# Design review: an antibody Fv against arginine--tRNA ligase

The target is arginine--tRNA ligase from an Anaerolineales bacterium, possibly a single domain of it.

Target sequence: MQYGHARIASIFRKAQEEGAALEGGDVSLLTHPSEITLVREMLRLREIVAHAAENLAPHYLTYYAQDLATAFHAFYRDCRVVSEDAALTAARLKLVKAAQITLANTLRLMGMSAPERM

Starting Fv, with each chain numbered sequentially: VH: QVHLVQSGSELKKPGASVKVSCKASGYGSTLGFAKWVRQAPGQGLEWMGWIDADAAQQAYAQGFTGRFVFSLDTSVDTAFLEISSLKTEDTGIYYCATLNGKAKSGKPNNSGPRDVWGRGTLVTVSS VL: QSVLTQPPSASGTPGQSVNISCSGSSSIIKDNLVYWYQQLPGTAPKLLIYRNKKRPSGVPDRFSGSKSDTSASLAISGLRSEDEADYYCATTDRNTDIELFGGGTKLTVL

Predicted starting complex, target first:
């Protein structure tokens, strides 16, 4: 969880340092197994939310967040996000943005299941 | 254009503390991230670490994990380096650096310098 | 531990070309982007090369960068007396977020 958030911030900081495009990526370039696994984990969020609500089991969101972070870690280990390849960099930055949004949504939903003020 | 204004030189005795500031200024400038670099007299550049206020994260290189503290106040766009229990070997020039602008949405940003450096703050620790 | 190694000095005469090398393991050079900085006497470092071989706006094209699996090189053609400075290579280890400078190379223009 914490690793994924800090890593994503570092990736966007690196992209800014390199002058890399943050939009316009072609996701059809994402063919690596670790990329595909990460996409599959992101698509599970809707089902996980429904399952957690159905069973009154908010801890399923915690397990999902860990699974998502694990998939992101494997992707980052195996794939360079910012590289000399501009087209692949833009595609991978789009994937990282989608992962950031998905993680943020998961954390927001976890916060809605417990009283807190941030 | 963003530019970084660092606080003036400091002369300290061993055991004292110092707080160096690094303020972003210029049209449209904000400061959310800073890197710190030390250069001892006649020596090369040393990575000290970074602070990212947006991510609420910071990191210190080995050798800088004890007496050195980064902070960043986004309300005044100023990064700070505080060094406690000063030693004579802390003598050197301390630079801050940050990113120069942000990429526009939907466009590659290949124009201008990629980062901006302060002019440095000389800290002299002498008994 | 991976270390970026530069020769401590280099020299040339006006109009010549010089290369400054930067050596390291493939995990620090091949796997990362390499940067080059110029530090004129009494001034802050200035970025010369980023993303292995790109020049920021305002850096003349007589400065160029290249890279192999374990080495990077800064080439300076058409040497001028104002090129007399310290030159540093740098990388960031993408796995640990450790940033690293090379030891620096003092370039003398004779």
């Amino acid at each position: 969880m914490q690793y994924g958030h800090a890593r994503i911030a570092s990736i966007f900081r690196k992209a800014q340092e390199e002058g890399a495009a943050l939009e316009g990526g072609d996701v059809s370039l994402l063919t690596h197994p670790s990329e595909i696994t990460l996409v599959r984990e992101m698509l599970r969020l809707r089902e996980i939310v429904a399952h957690a609500a159905e069973n009154l089991a908010p801890h399923y969101l915690t397990y999902y967040a860990q699974d998502l972070a694990t998939a992101f870690h494997a992707f980052y280990r195996d794939c360079r996000v910012v590289s000399e390849d501009a087209a692949l960099t833009a595609a991978r930055l789009k994937l990282v943005k989608a992962a950031q949004i998905t993680l943020a949504n998961t954390l927001r939903l976890m916060g809605m299941s417990a009283p807190e003020r941030m | 254009q963003v530019h970084l204004v660092q606080s003036g030189s400091e002369l300290k005795k061993p055991g004292a503390s110092v707080k160096v500031s690094c303020k972003a200024s210029g049209y449209g400038s904000t400061l959310g991230f800073a890197k710190w670099v030390r250069q001892a007299p006649g020596q090369g550049l040393e990575w000290m670490g970074w602070i990212d206020a947006d991510a609420a994260q910071q990191a210190y290189a080995q050798g800088f994990t004890g007496r050195f503290v980064f902070s960043l106040d986004t309300s005044v766009d100023t990064a700070f380096l505080e060094i406690s229990s000063l030693k004579t070997e802390d003598t050197g020039i301390y630079y801050c650096a940050t990113l120069n602008g942000k990429a526009k949405s939907g466009k590659p940003n290949n124009s201008g310098p990629r980062d901006v450096w302060g002019r440095g703050t000389l800290v002299t620790v002498s008994s | 531990q991976s270390v970026l190694t530069q020769p401590p000095s280099a020299s040339g005469t006006p109009g010549q070309s010089v290369n400054i090398s930067c050596s390291g393991s493939s995990s620090i050079i091949k796997d990362n982007l390499v940067y080059w900085y110029q530090q004129l006497p009494g001034t802050a470092p200035k970025l010369l090369i980023y993303r292995n071989k790109k020049r920021p706006s305002g850096v003349p094209d007589r400065f160029s960068g290249s890279k192999s699996d374990t080495s990077a090189s800064l080439a300076i053609s058409g040497l001028r007396s104002e090129d007399e400075a310290d030159y540093y290579c740098a990388t960031t280890d993408r796995n640990t977020d450790i940033e690293l400078f090379g030891g620096g190379t003092k370039l003398t223009v004779l």

All structures here, and all verdicts on whether a mutation helps or hurts binding, come from computation rather than measurement.

## Heavy P108G

Honestly, the heavy P108G mutant looks like a wash in the prediction. The CDR-H3 proline rests against target A21, while glycine makes no lasting contact, so that small hydrophobic touch seems dispensable. The starting sequence remains the working design.

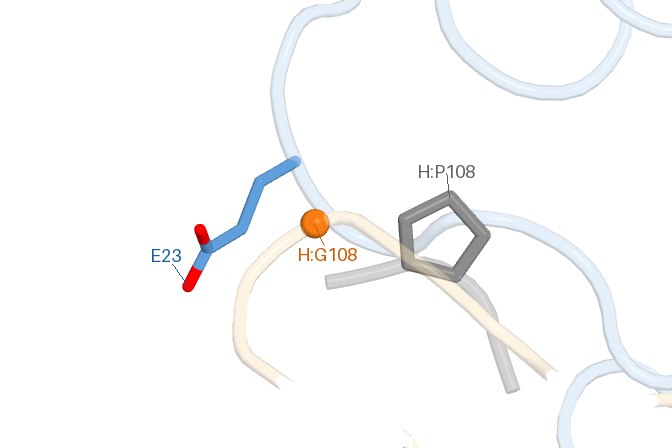
Heavy P108G near target E23, with the old binder overlaid on the new pose; close-ups show old side chains in gray, new ones in orange and target residues in blue. Throughout, dashed lines are the polar contacts of just the one model drawn; the text counts only contacts that most of the models share.

## Heavy G101I

The heavy G101I variant is predicted to keep the strength of the working design. In CDR-H3, a backbone hydrogen bond to target Q16 gives way to isoleucine packing against the same residue. Heavy W50 also loses target R13, and light R94 loses its backbone bond to target Y76. The new packing may merely offset these losses, and glycine stays.

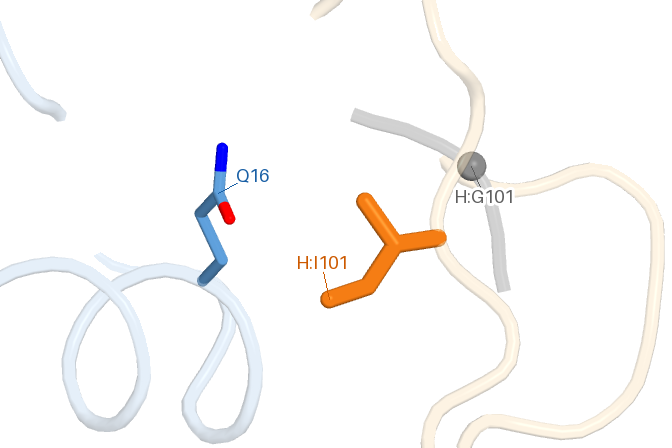
Heavy G101I beside target Q16.

## Light D31Y and D97I

In a phrase, the prediction for light D31Y with D97I is far worse. Before mutation, D31 in CDR-L1 bonds through its backbone to target R80, and D97 in CDR-L3 forms a salt bridge with target R7. The variant cannot be placed reliably. Removing acids beside arginines is a plausible cause, though neither mutation is isolated. Both are dropped.

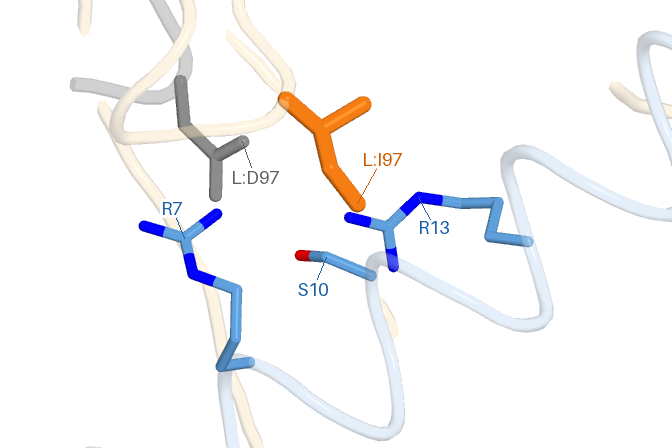
Light D97I overlaid on the earlier pose, with target R7, S10 and R13.

## Heavy S105L

For predicted binding, heavy S105L is neutral. This CDR-H3 serine has no stable contact, and leucine only grazes target A21, probably burying too little surface to matter. Light R94 gains packing with target Y76, while heavy G101 loses its bond to target Q16. Serine stays.

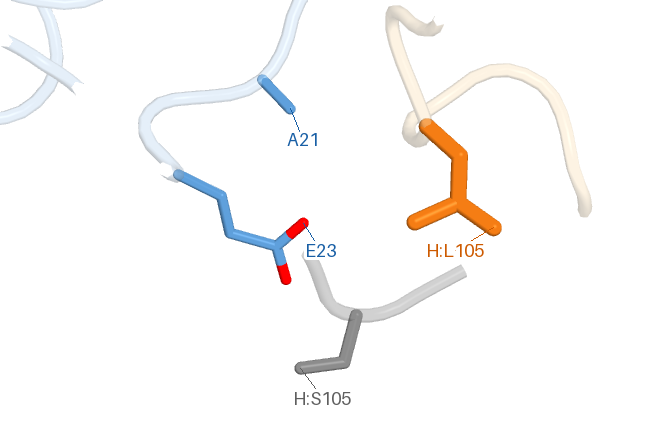
Heavy S105L near target A21 and E23, with the old binder overlaid on the new pose.

## Heavy L99T and light Y35N

Heavy L99T with light Y35N looks like a large step backward in the model. Heavy L99 in CDR-H3 lies against target Q16 and E17, and light Y35 in CDR-L1 hydrogen-bonds to target K14 and E18 while covering E18. The variant has no dependable pose. Smaller polar side chains may leave this helix poorly covered, but the blame cannot be divided. Neither is kept.

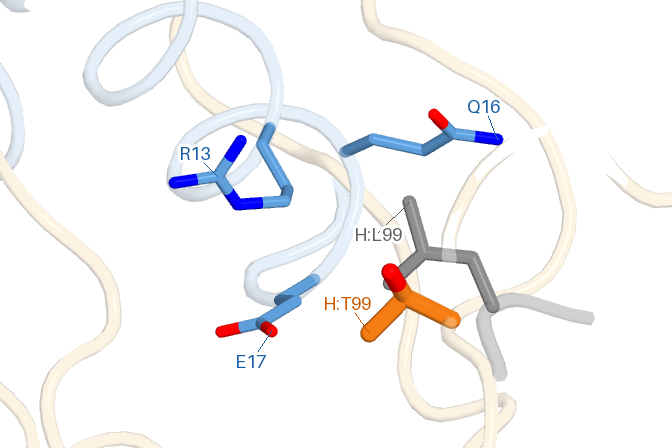
Heavy L99T overlaid on the earlier pose, with target R13, Q16 and E17.

## Heavy N109L and R114Y

The modelled interaction of heavy N109L with R114Y loses much of the working design's strength. In CDR-H3, N109 brushes target G19 and R114 leans on target E17. No convincing placement emerges after mutation, and these modest contacts do not explain so large a loss. Both mutations are discarded.

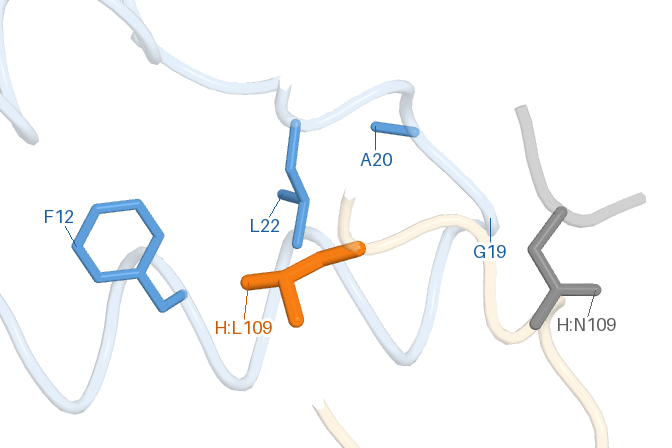
Heavy N109L overlaid on the earlier pose, with target F12, G19, A20 and L22.

## Heavy L99D and light R51H

Summed up, heavy L99D with light R51H is predicted to be far worse, and its binding position is unresolved. Aspartate replaces the leucine against target Q16 and E17, putting acid next to acid. Histidine replaces a CDR-L2 arginine that lies along target E18 and bonds to the backbone of target E18 and S83. Either could hurt, and neither is kept.

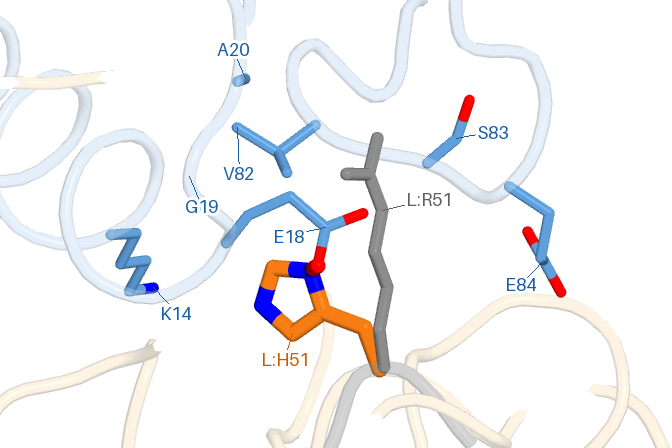
Light R51H among target K14, E18, G19, A20 and V82 to E84.

## Heavy D115L

For predicted binding, heavy D115L is beneficial. Neither residue at this CDR-H3 position holds a contact with the target, so the effect is presumably indirect. Light E99 gains a salt bridge with target K14, while heavy G101 loses its bond to target Q16. Removing the charge may let the loops settle differently. The mutation joins the working design.

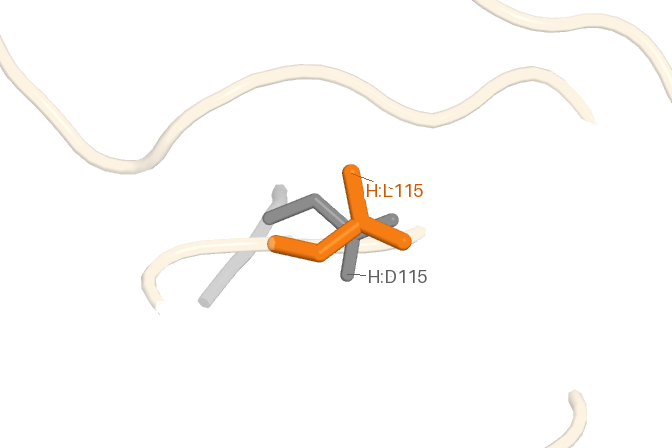
Heavy D115L, with no target residue close enough to draw.

## Heavy F33L

Heavy F33L looks like a wash computationally. Leucine in CDR-H1 meets target R13 as phenylalanine does, suggesting that a ring is not essential. Light T92, R94 and N95 lose contacts with target K14, Y76 and R7, respectively, without changing the verdict. Phenylalanine stays.

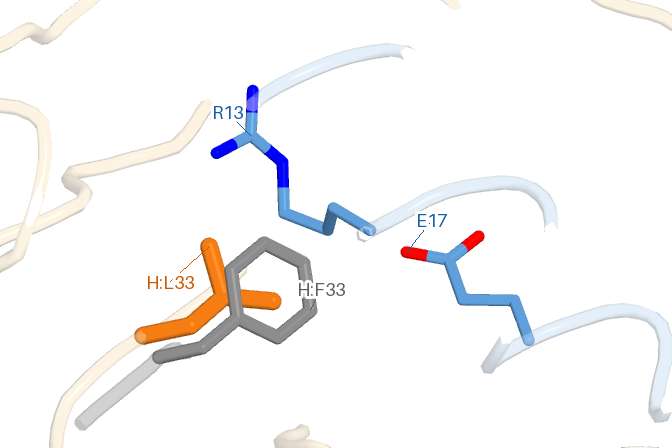
Heavy F33L with target R13 and E17.

## Heavy R114H

The heavy R114H variant is expected to match the working design's strength. Arginine now only skims target Q16 and E17, whereas histidine bonds to the E17 backbone and rests against target E18. Light L33 also gains contact with target E18. The extra contacts bring no clear advantage, so arginine remains.

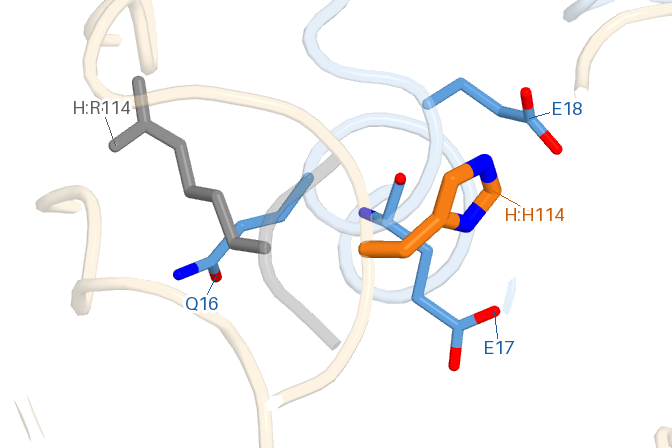
Heavy R114H with target Q16, E17 and E18.

## Light R51H

In a word, the prediction for light R51H alone is worse. Histidine keeps the packing against target E18 and hydrogen-bonds to it, but gives up arginine's bond to the target S83 backbone. Light D97 also moves unfavorably near target E17. Arginine's reach and charge probably suit this acidic patch better, and it stays.

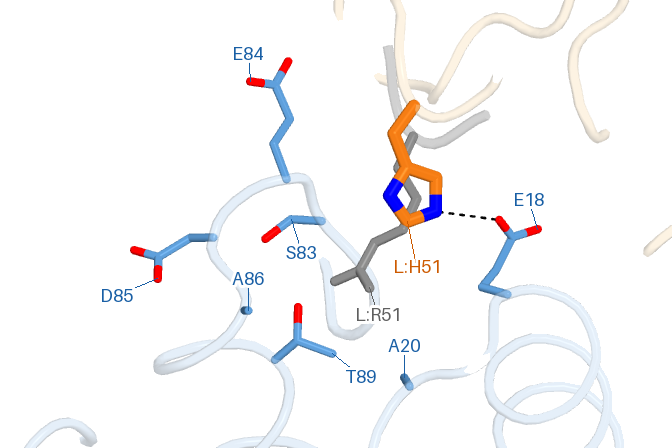
Light R51H with target E18, A20, S83 to A86 and T89.

## Heavy P108G and light E99D

For modelled binding, heavy P108G with light E99D is beneficial. Glycine gives up a faint touch on target A21. The shorter acid in CDR-L3 keeps both the salt bridge to target K14 and the unfavorable closeness to target E17. New packing joins heavy A103 to target Q16, light D31 to target R80 and light Y35 to target K14, suggesting a snugger fit.

P108G alone was neutral, but on an earlier background, so E99D cannot take sole credit. Both enter the working design.

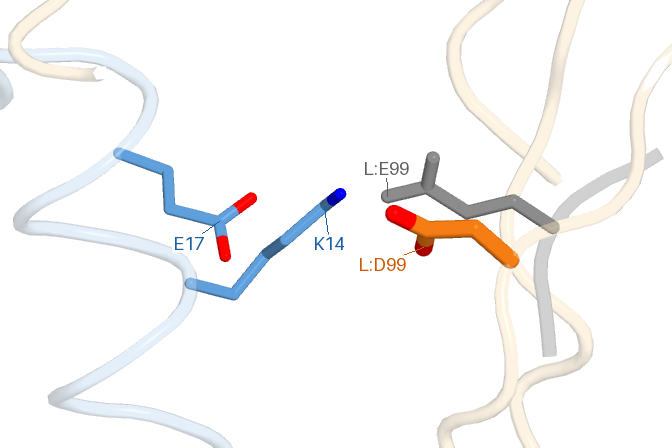
Light E99D with target K14 and E17.

## Light D31L and Y50S

Light D31L with Y50S looks like a step backward in the prediction. Leucine keeps the backbone bond to target R80 but loses aspartate's salt bridge and packing there. At framework position 50, tyrosine and serine both make only slight contact with target E18. The lost charge pair is the likelier cause, though it is not isolated. Both are dropped.

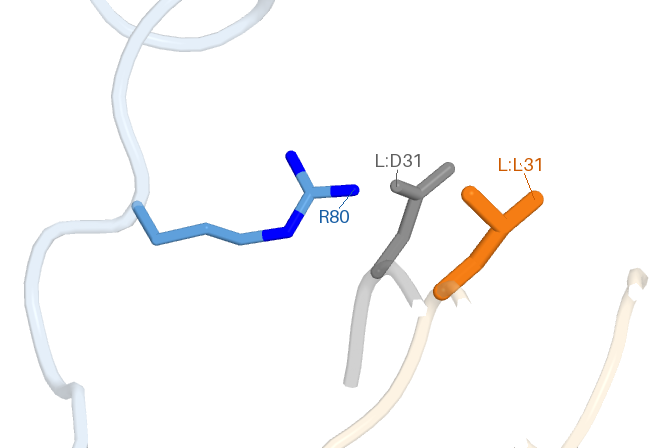
Light D31L beside target R80.

## Heavy F33Y

The heavy F33Y variant holds the working design's predicted strength. Tyrosine preserves the packing against target R13 and adds a hydrogen bond to target E17, which may only repay the cost of taking those polar groups out of water. Phenylalanine stays.

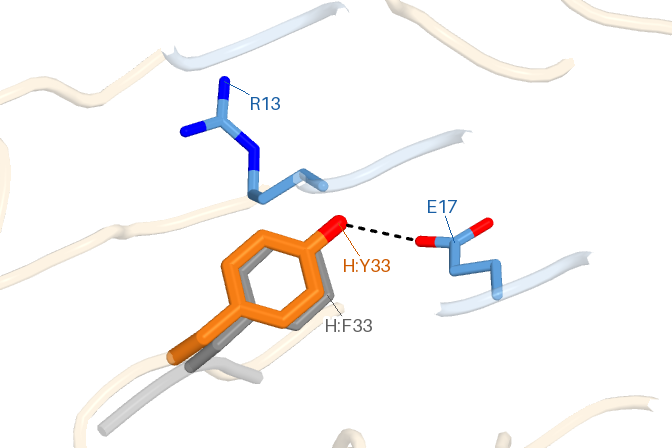
Heavy F33Y with target R13 and E17.

## Light R51F

The short computed verdict on light R51F is far worse. The ring contacts target E18, V82 and E84 but cannot make arginine's bond to the target S83 backbone. Light D31 also loses its salt bridge and packing with target R80, and heavy A103 leaves target Q16. As with histidine, a ring seems a poor substitute for a long, positive hydrogen-bond donor. Arginine stays.

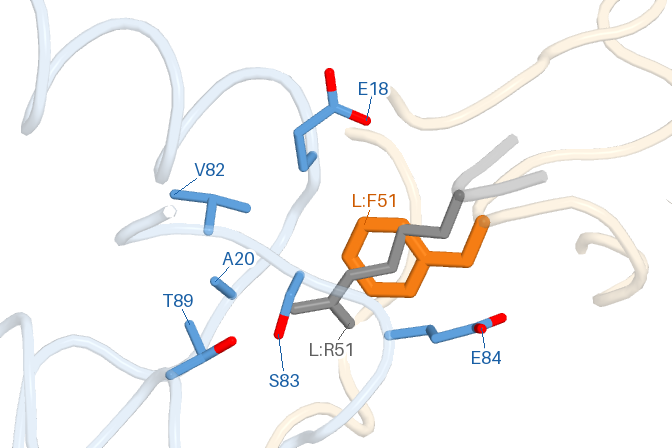
Light R51F with target E18, A20, V82 to E84 and T89.

## Light Y35W

For predicted binding, light Y35W is beneficial. Tryptophan gives up tyrosine's contacts with target K14, keeps a hydrogen bond to target E18, and spreads across both E17 and E18. Light Y50 and R51 gain contacts with target E18, and R51 reaches target T89.

Heavy K35 is no longer close to the like-charged target K14, although light D99 loses its K14 salt bridge and heavy A103 loses target Q16. Broader coverage of the glutamates plausibly outweighs those losses, and the mutation joins the working design.

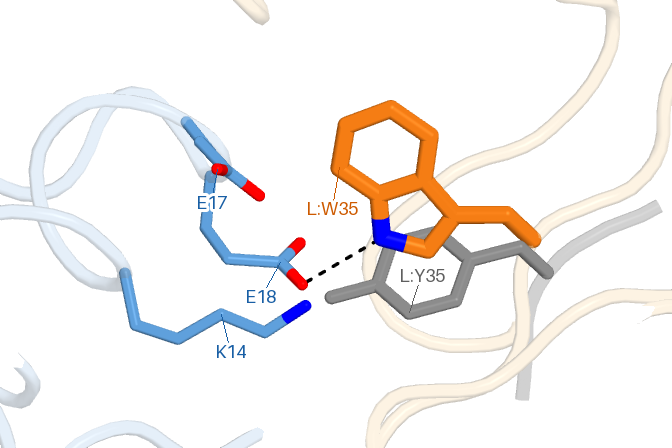
Light Y35W with target K14, E17 and E18.

## Light R94K

Light R94K looks like a step backward in the model. This CDR-L3 arginine bonds to the backbone of target Y76 and C79, and through its own backbone to target R7 and Y76. Lysine keeps the Y76 bonds and the packing against Y76 and R80, but trades C79 for R77, loses R7 and brings its charge near R80. Light R51 also loses target T89. Arginine's branched tip probably fits these backbone carbonyls better, so it stays.

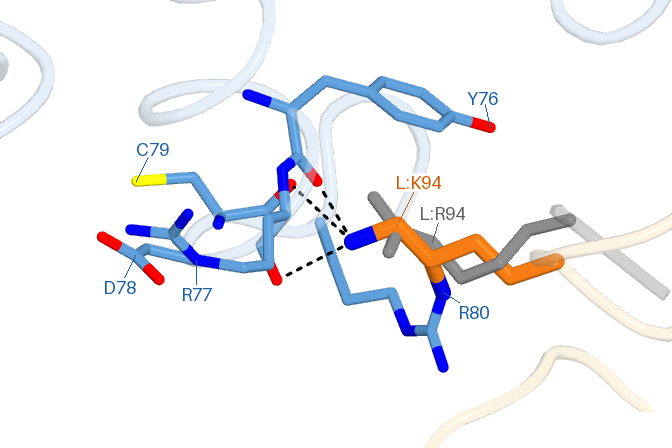
Light R94K with target Y76 to R80.

## The resulting design

The best design carries heavy P108G and D115L with light Y35W and E99D. It is predicted to bind far better than the start, with moderate confidence in the modelled interface.

Final sequence: VH: QVHLVQSGSELKKPGASVKVSCKASGYGSTLGFAKWVRQAPGQGLEWMGWIDADAAQQAYAQGFTGRFVFSLDTSVDTAFLEISSLKTEDTGIYYCATLNGKAKSGKGNNSGPRLVWGRGTLVTVSS VL: QSVLTQPPSASGTPGQSVNISCSGSSSIIKDNLVWWYQQLPGTAPKLLIYRNKKRPSGVPDRFSGSKSDTSASLAISGLRSEDEADYYCATTDRNTDIDLFGGGTKLTVL

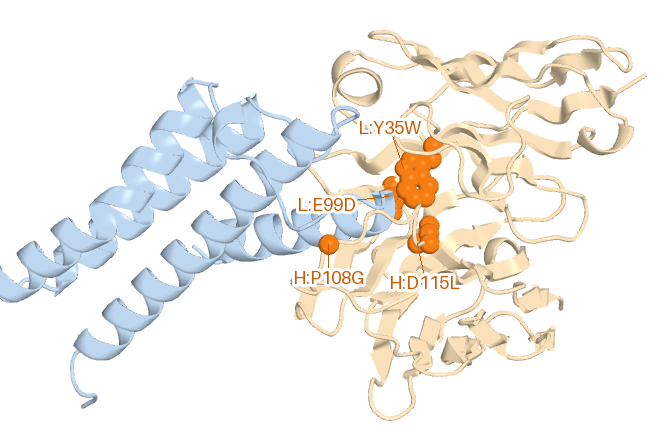
The final complex, with the target pale blue, the binder pale orange and the mutated side chains as orange spheres.

## What the target wants

Along the target helix bearing Q16, E17 and E18, the predictions favor a broad, hydrogen-bonding aromatic at light 35, tryptophan over tyrosine. They also support keeping heavy L99, although its small polar replacements appear only in pairs. Heavy K35 supplies a countercharge to target E17, and heavy D52 one to target R13; neither was varied.

The clearest predicted requirements are arginines at light 51 and 94, which bond to the target backbone at S83 and at Y76 and C79. Avoid histidine or phenylalanine at the first and lysine at the second. Acids at light 31 and 97, facing target R80 and R7, also look worth keeping, again on evidence from paired mutations.

Heavy 33 accepts phenylalanine, leucine or tyrosine against target R13, and added hydrophobic bulk at heavy 101 or 105 brings no predicted gain. The predictions instead favor leucine over aspartate at heavy 115, away from the target, and heavy G108 together with light D99.